# A helical minibinder against a MaoC family dehydratase domain

The target was a MaoC family dehydratase N-terminal domain-containing protein from Betaproteobacteria, possibly represented here by a single domain.

Target sequence: MRRDRKVQTLLKASLVAHGIKLDELAHALGDTPTAHDTARLGLFFGPTVVGYRNFVEAIELDLERALLGGHEMSWAWPFTPDEPVQAEMTMVDHQDKNGMEIGVFEARFTTPAGEPIQTQRTTFIERTARTGASPTE

The site combined helices, strands and loops, with nonpolar patches bordered by charged side chains. A 90-residue minibinder met it with three of its helices.

Starting binder sequence: QSLLDYIIKIVEILLKVLKQYADNPEHRKLYEKMKKIYDIFKRRKKNGDDDDEDDLMKLFMKAQKIMSDELPEEIGDLFFDAQFLYFAEQ

Structure prediction before any mutation:
Amino acid sequence: MRRDRKVQTLLKASLVAHGIKLDELAHALGDTPTAHDTARLGLFFGPTVVGYRNFVEAIELDLERALLGGHEMSWAWPFTPDEPVQAEMTMVDHQDKNGMEIGVFEARFTTPAGEPIQTQRTTFIERTARTGASPTE
Amino acid sequence: QSLLDYIIKIVEILLKVLKQYADNPEHRKLYEKMKKIYDIFKRRKKNGDDDDEDDLMKLFMKAQKIMSDELPEEIGDLFFDAQFLYFAEQ
């Protein structure tokens, strides 16, 4: 996980809010109808906006030791299909304690004019690479 | 929410995503690998065998390594988006 405690831009992207494959998300979530909610169209604009591999690389996440600690969304407006969107991701908090790293990452989605559309916050918990070497039990 | 419940849910989401791509034999093989791991976790829950969180994490790390090594990019994108949506609604 990224260890820089200073708030800085980790990822920037310019994209267009295309139509989405809501059926695929609904199948993955089972009977949850909320996958079809217009306010959720921006879920394809989450931390994976540039592909999950690029997202993982940008935050330096070790997928073998990572847990998803939480995900929160807050939006002023629903995404408008075919309208341009600017995305920016920063680390907004980091703690490194006793063989665990806790990182909070914020993705902000705005119009090209800078008007807020949506903010997402994702918390990852990562066990350190030295967990197998530590004699803790 | 226990660590075992968390793991079961994550692997369950992955299986539902993989099932949508199971027409491809390579994706079907990955689905079957993850299904075997899922069944191990489900059996542990049924038997109340969830006290050793380090053992659970070691087994889950094996699953995470398989995902890191074998998960196709477009399936991985859907898997991550589905996880984020699920946890955003909790």
């Amino acid at each position: 996980m990224r260890r820089d405690r200073k708030v800085q831009t980790l990822l920037k992207a310019s994209l267009v809010a295309h139509g989405i494959k809501l059926d695929e998300l609904a199948h993955a979530l089972g009977d949850t109808p909320t996958a079809h909610d217009t306010a959720r169209l921006g879920l394809f604009f989450g931390p994976t906006v540039v592909g999950y591999r690029n997202f993982v690389e940008a935050i330096e996440l070790d997928l073998e030791r990572a847990l998803l600690g939480g995900h929160e969304m807050s939006w002023a407006w629903p995404f408008t299909p075919d309208e341009p969107v600017q995305a920016e991701m920063t680390m907004v908090d980091h703690q490194d304690k006793n063989g665990m790293e806790i990182g909070v990452f914020e993705a902000r989605f705005t119009t090209p004019a800078g008007e807020p559309i949506q903010t997402q916050r994702t918390t990852f918990i990562e066990r350190t690479a030295r967990t197998g070497a530590s004699p803790t039990e | 929410q226990s660590l075992l419940d968390y793991i079961i849910k994550i692997v369950e989401i992955l299986l539902k995503v993989l099932k949508q791509y199971a027409d491809n034999p390579e994706h079907r093989k990955l689905y079957e690998k993850m299904k075997k791991i899922y069944d191990i976790f489900k059996r542990r829950k049924k038997n109340g065998d969830d006290d050793d969180e380090d053992d659970l994490m070691k087994l889950f790390m094996k699953a995470q390594k398989i995902m890191s090594d074998e998960l196709p990019e477009e399936i991985g994108d859907l898997f991550f988006d589905a996880q984020f949506l699920y946890f955003a609604e909790q």

The structures and effects on binding described here were computed by a structure prediction model, so they are plausible estimates rather than measurements.

Initially, binder helix 4 lay across the site, from the target's Tyr52 to its His71, while helices 1 and 3 approached the target strand carrying Leu67 and Leu68. Each round introduced mutations into the parent, the highest-ranked design at that point.

## Helix 4 and the surface around the target's His71

Round 1 introduced Y21Q/M57R/L78N/F84E, which was predicted to impair binding severely. The model could no longer place the binder reliably. Binder Phe84 had nestled among the target's Pro47, Leu68, His71, Thr122 and Phe124, where a carboxylate could be costly to bury. However, binder Met57 and Leu78 also gave up nonpolar contacts, so no single mutation could be blamed.

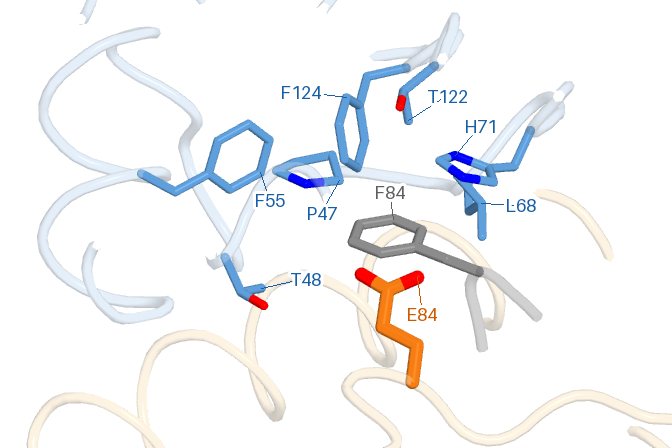
F84E overlaid on the parent's pose, with the old side chain in gray, the new one in orange and target residues, including Pro47, Leu68 and Phe124, in blue. These views use one predicted model apiece and draw its polar contacts as dashes; the description keeps to bonds found in a majority of the models.

In round 2, F84P alone gave what was expected to be a stronger binder, and it became the parent. Proline kept the target's Leu68 and His71 and met Phe45, while leaving Pro47, Thr122 and Phe124. Binder Leu85 gained the target's Thr38 and Gly42 but lost Leu43. Although proline often strains a helix, this compact ring may have let helix 4 settle differently.

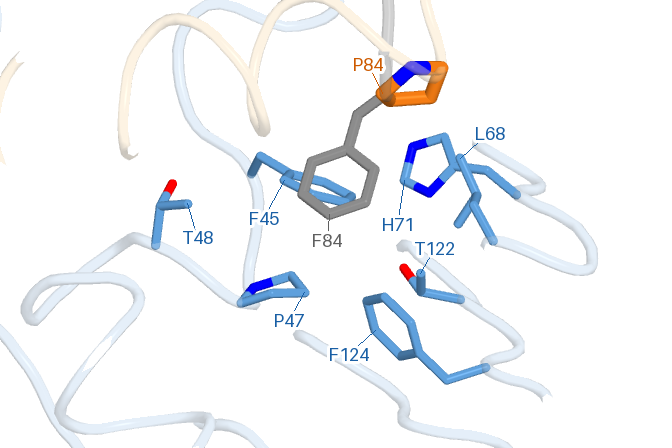
F84P beside the target's Phe45, Leu68, His71 and Phe124.

Round 3, I7Y/K16R/M57I/D81E, was predicted to improve binding further and supplied the next parent. Binder Glu81 preserved the aspartate's salt bridge to target Lys21 and hydrogen bond to Thr48, and its longer chain also rested against Phe45 and Thr48. Binder Tyr7 made no persistent contact, while Arg16 and Ile57 only grazed the target. The extra reach of Glu81 plausibly helped, but its contribution was not isolated.

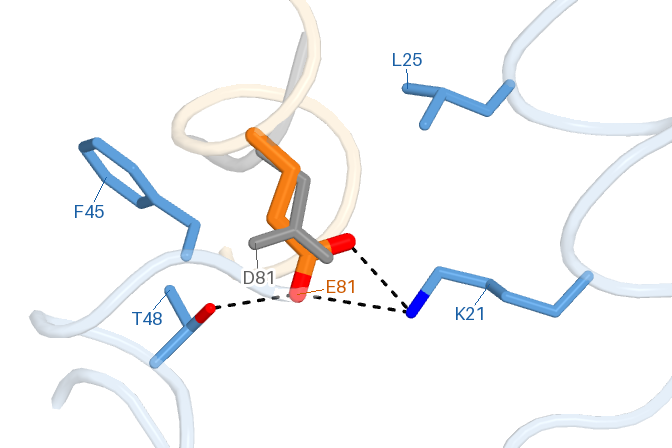
D81E with the target's Lys21, Phe45 and Thr48.

## The binder's leucines and the target's helices

The round 4 variant, I10M/R16Q/S68F/L78E, was expected to be a much weaker binder. No dependable arrangement of the complex emerged. Binder positions 10, 16 and 68 had been marginal contacts, whereas Leu78 had leaned against the target's Glu24 and Leu25. Glutamate there might repel Glu24 and cover Leu25 poorly, though the other mutations may have contributed.

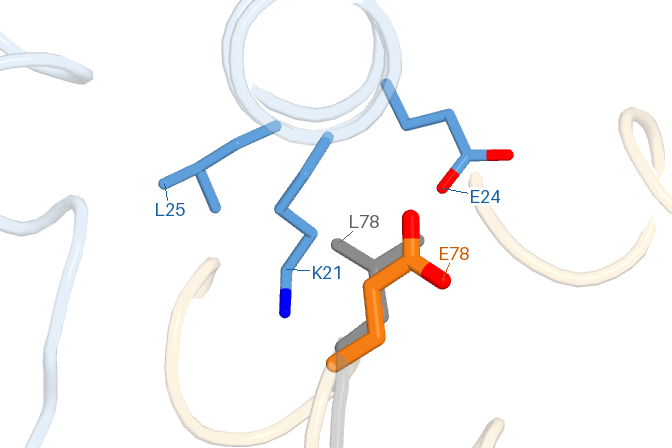
L78E superimposed on the parent's pose near the target's Lys21, Glu24 and Leu25.

Round 5 combined Y6H/E73I/L85M/F87Y and was predicted to impair binding sharply. The binder's position became uncertain. Three anchoring residues had changed together: Tyr6 against the target's Leu67 and Leu68, Glu73 against its Tyr52 and Arg53, and Leu85 in a hollow formed by its Leu25, Leu29, Thr38, Gly42 and Met73. Their effects could not be separated.

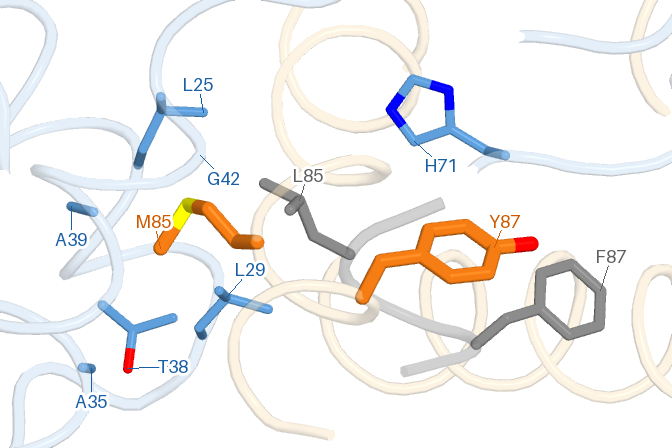
L85M and F87Y with the target's Leu25, Leu29, Thr38 and His71.

With L78R alone, round 6 produced a design expected to be a far weaker binder. It had no well-defined binding mode. Arginine might have paired with the target's Glu24, but it also brought charge to Leu25 and a positive group near Lys21. The result suggested that nonpolar coverage mattered more here than a possible salt bridge.

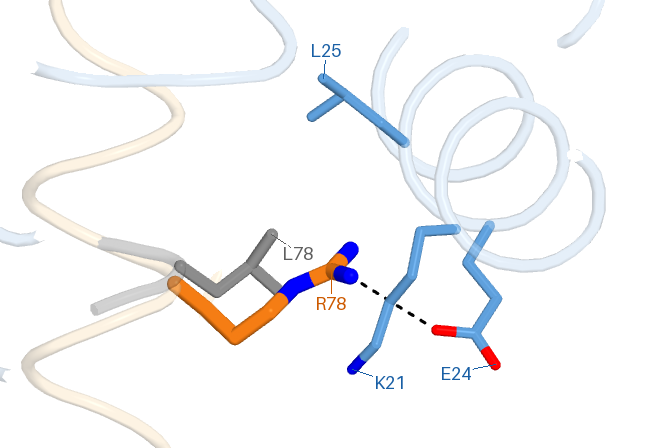
L78R near the target's Lys21, Glu24 and Leu25.

Round 7 tested L85K, and the mutation was predicted to impair binding greatly. Again the model found no convincing placement. Leucine had occupied the largely nonpolar hollow beside the target's Leu25, Leu29 and Met73, where lysine would probably have to shed water without finding a compensating charge.

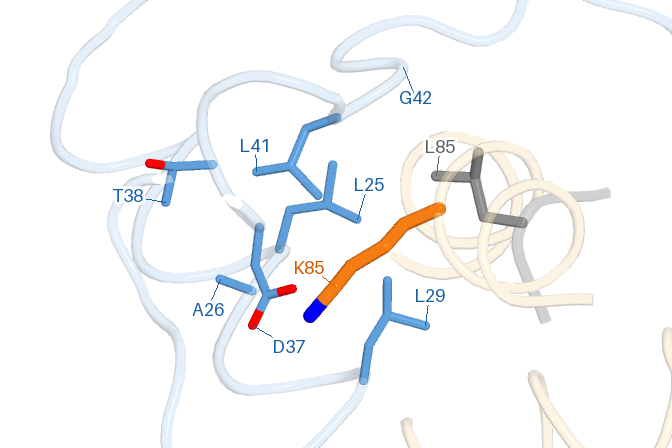
L85K among the target's Leu25, Leu29, Thr38 and Gly42.

## Helix 3 and the target's Leu67

F60A, in round 8, was expected to make a much weaker binder. Alanine still touched the target's Leu67, as phenylalanine had, but the binder shifted. Binder Tyr6 lost its contact with Leu67 and its hydrogen bond to the target's Leu68 backbone, while binder Leu3 moved against Leu67 and Gly69. The large ring apparently helped hold the helices in register with this strand.

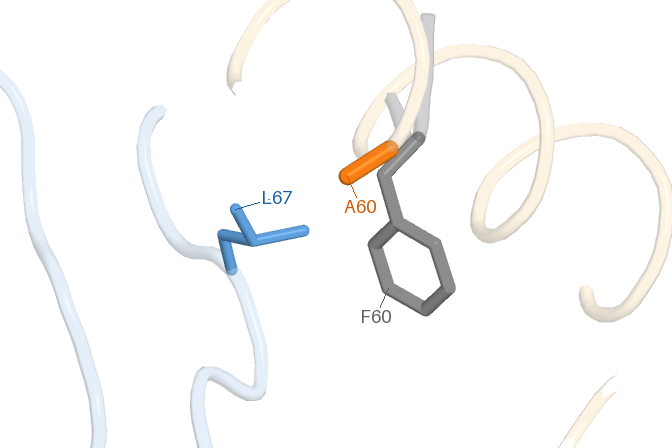
F60A at the target's Leu67, with the parent overlaid on the new pose.

## Along helix 4 and its preceding loop

Round 9 brought Q20F/L78R/F80L/P84H, a combination predicted to impair binding heavily. The binder adopted a shifted pose. Its His84 made hydrogen bonds to the target's His71 and the backbone of Gly42 and Phe44, and its Leu80 retained Phe45 and Tyr52. However, binder Arg78 lacked any lasting contact, and Phe20 lost the glutamine's hydrogen bond to the target's Glu24 backbone. The new bonds evidently did not compensate, and L78R had already been unfavorable alone.

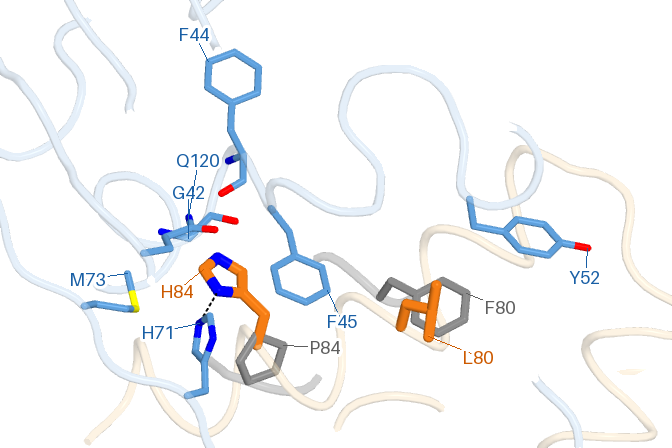
P84H and F80L with the target's Gly42, Phe44, Phe45, Tyr52 and His71.

The P72A/E73Q/L85P/F87W variant of round 10 was expected to be a far weaker binder. Its docking was unresolved. Proline at binder position 85 removed the side chain reaching toward the target's Leu25 and Leu29, and a second consecutive proline might have distorted helix 4. The other mutations remained possible contributors.

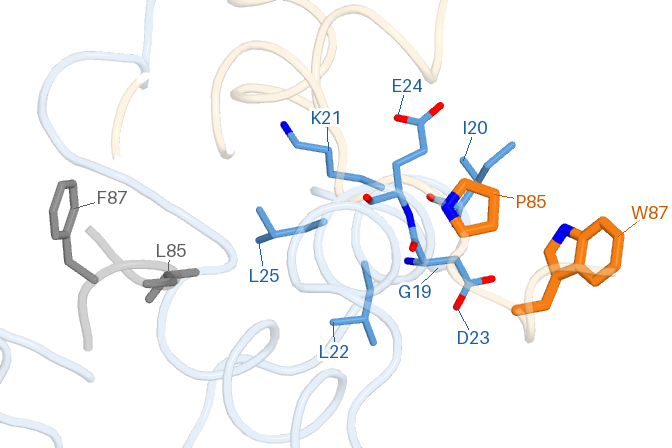
L85P and F87W overlaid on the parent's pose, with the target stretch from Gly19 to Leu25.

In round 11, E73R/E81L/L85D/Y86W was predicted to impair binding drastically. No trustworthy complex was obtained. Binder position 73 turned positive beside the target's Arg53, position 81 lost the carboxylate that engaged Lys21 and Thr48, and position 85 brought charge to the nonpolar hollow. Any of these might have been costly.

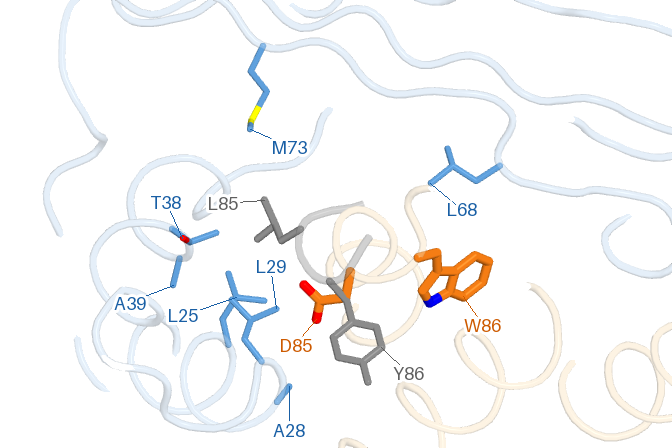
L85D and Y86W superimposed on the parent's pose near the target's Leu25, Leu29, Thr38 and Met73.

Round 12 made E53L/P72Y/F80L/E89W, yielding what was expected to be a much weaker binder. The model left its orientation in doubt. Binder Phe80 had lain against the target's Phe45 and Tyr52, and Glu89 had hydrogen-bonded to Thr38. Leucine had maintained those aromatic contacts in round 9, albeit in another poorly ranked variant, so the cause remained unclear.

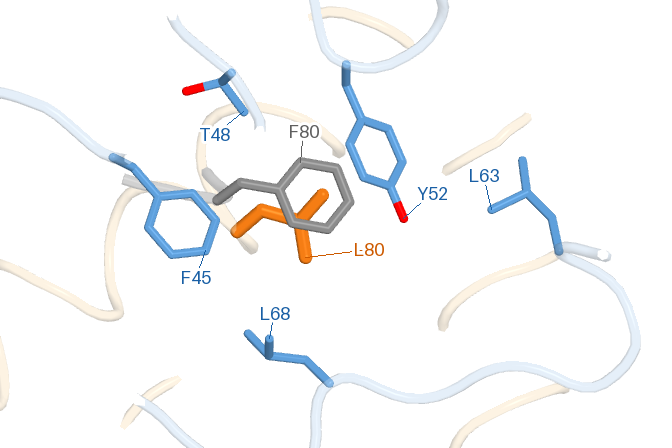
F80L beside the target's Phe45, Thr48 and Tyr52.

For round 13, L3I/L71E/E81Y/Y86E, the prediction was severely impaired binding. The binder lacked a credible pose. Tyrosine at position 81 could not reproduce the salt bridge to target Lys21. Binder Leu71 had bonded to target Tyr52 through its backbone, which glutamate could also do, although the charge might have disturbed the loop. Neither explanation was tested alone.

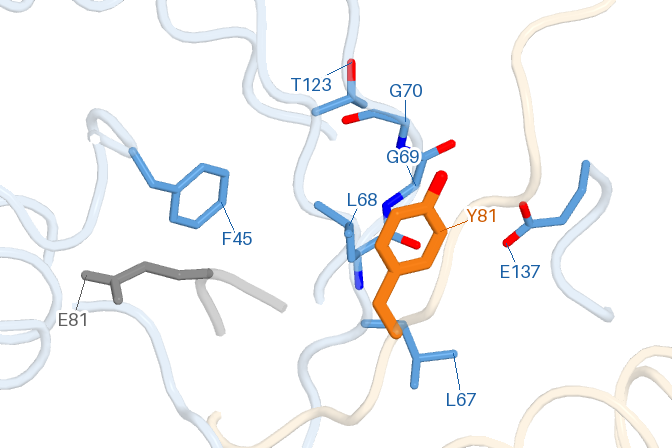
E81Y overlaid on the parent's pose, with target residues including Phe45, Leu67 and Leu68.

## Helices 1 and 3 at the rim

Y6F, the sole mutation of round 14, was predicted to impair binding greatly. Binder Tyr6 had rested on the target's Leu67 and hydrogen-bonded to the Leu68 backbone. Phenylalanine lost both interactions and lay instead along Leu68, Gly69 and Gly70. Because only a hydroxyl was removed, that group probably fixed the ring against the strand.

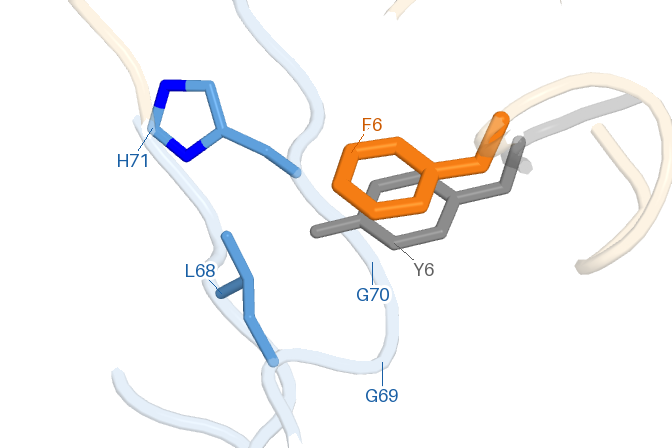
Y6F near the target's Leu68, Gly69 and Gly70, with the parent overlaid on the new pose.

Round 15 introduced V17A, which was expected to leave binding essentially unchanged, and the parent was kept. Valine had only brushed the target's Ala28, and alanine made no sustained contact. Some contacts elsewhere came and went, but this side chain seemed to contribute little.

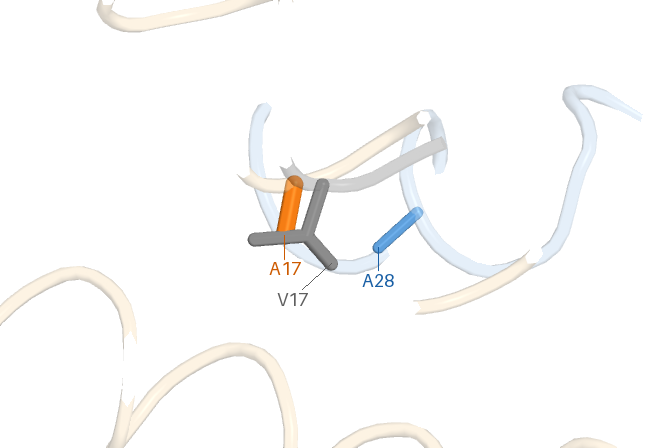
V17A opposite the target's Ala28.

The S68V variant of round 16 was expected to be a comparable binder and was not carried forward. Valine settled against the target's Leu63 and Glu64, where serine had scarcely reached Glu64. Binder Leu71 meanwhile lost its backbone hydrogen bond to target Tyr52, perhaps offsetting the gain.

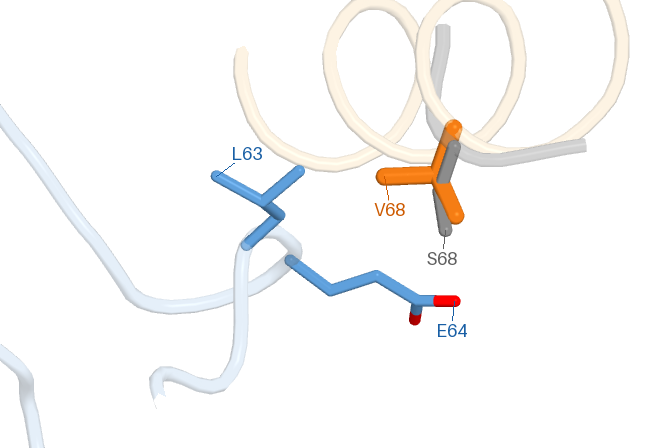
S68V beside the target's Leu63 and Glu64.

## The end of helix 4

In round 17, L85I was predicted to impair binding, though less severely than lysine at that position. Isoleucine retained the target's Leu25, Leu29 and Gly42 but lost Thr38 and Met73. Branching closer to the backbone, it presumably filled the hollow less completely, suggesting that shape mattered as well as hydrophobicity.

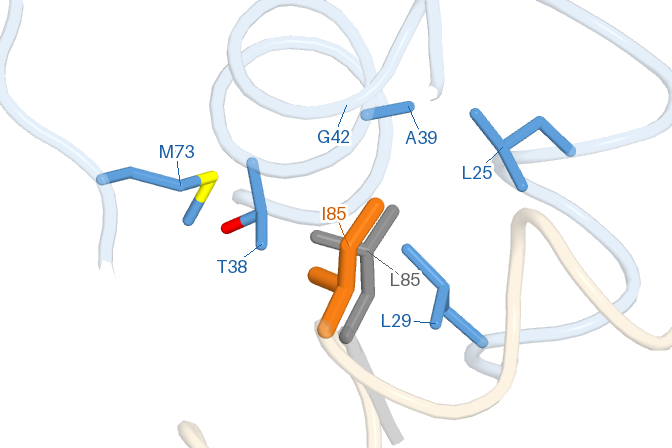
L85I among the target's Leu25, Leu29, Thr38, Gly42 and Met73.

Round 18, Q20H/Y21K/P84F/E89I, was predicted to have little net effect on binding, so the parent remained. Binder Phe84 regained the target's Pro47, Thr122 and Phe124, and binder Lys21 formed a salt bridge with target Glu24. Conversely, binder His20 and Ile89 lost hydrogen bonds to the target's Glu24 backbone and Thr38, respectively. Gains and losses may have cancelled, and proline at position 84 was evidently not essential in this setting.

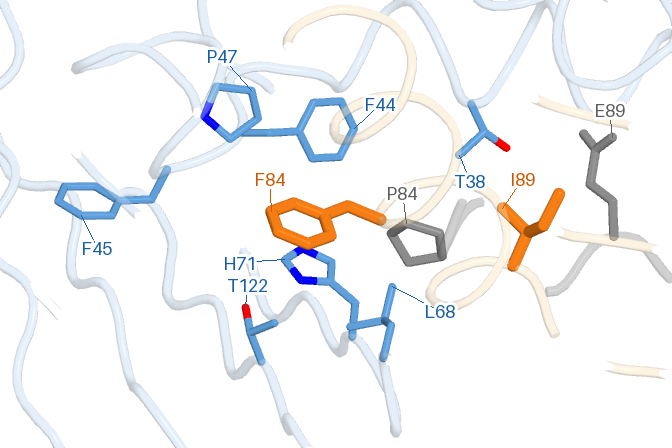
P84F and E89I with the target's Thr38, Phe45, Pro47, Leu68 and His71.

## The interface as a whole

The best design came from round 3 and carried I7Y/K16R/M57I/D81E/F84P. Its interface was modelled with confidence, and it was expected to be a stronger binder than the starting design.

Final binder sequence: QSLLDYYIKIVEILLRVLKQYADNPEHRKLYEKMKKIYDIFKRRKKNGDDDDEDDLIKLFMKAQKIMSDELPEEIGDLFFEAQPLYFAEQ

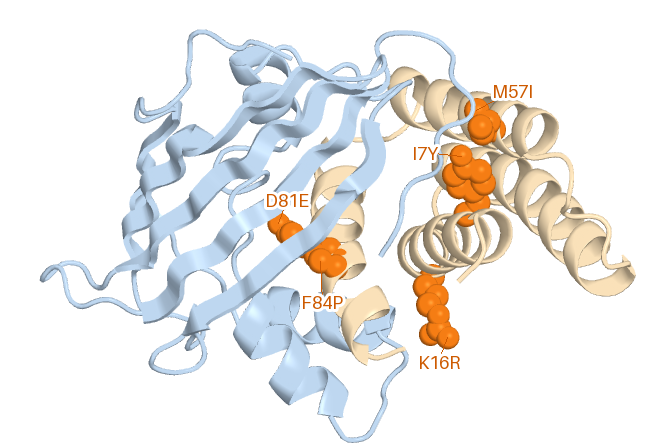
The final complex, with the target in pale blue, the binder in pale orange and side chains differing from the start as orange spheres.

The predictions favored a binder anchored by both helix 4 and the residues facing the target's strand. Single mutations gave the clearest guidance: leucine at binder position 85 for the hollow around target Leu25, Leu29 and Met73; nonpolar leucine at 78 against Glu24 and Leu25; bulky phenylalanine at 60 against Leu67; and tyrosine at 6, with its hydroxyl available to the Leu68 backbone. Position 84 suited a nonpolar ring, with proline preferred in the one direct comparison.

Less directly, the predictions supported an acidic residue at binder position 81 for target Lys21 and Thr48. Binder Glu73 and Phe80, beside target Tyr52, belonged to the favored interface but were never varied alone. Binder positions 17 and 68 tolerated small substitutions without benefit. The predictions argued against charge at 78 or 85, isoleucine at 85, shrinking Phe60 and removing the hydroxyl of Tyr6.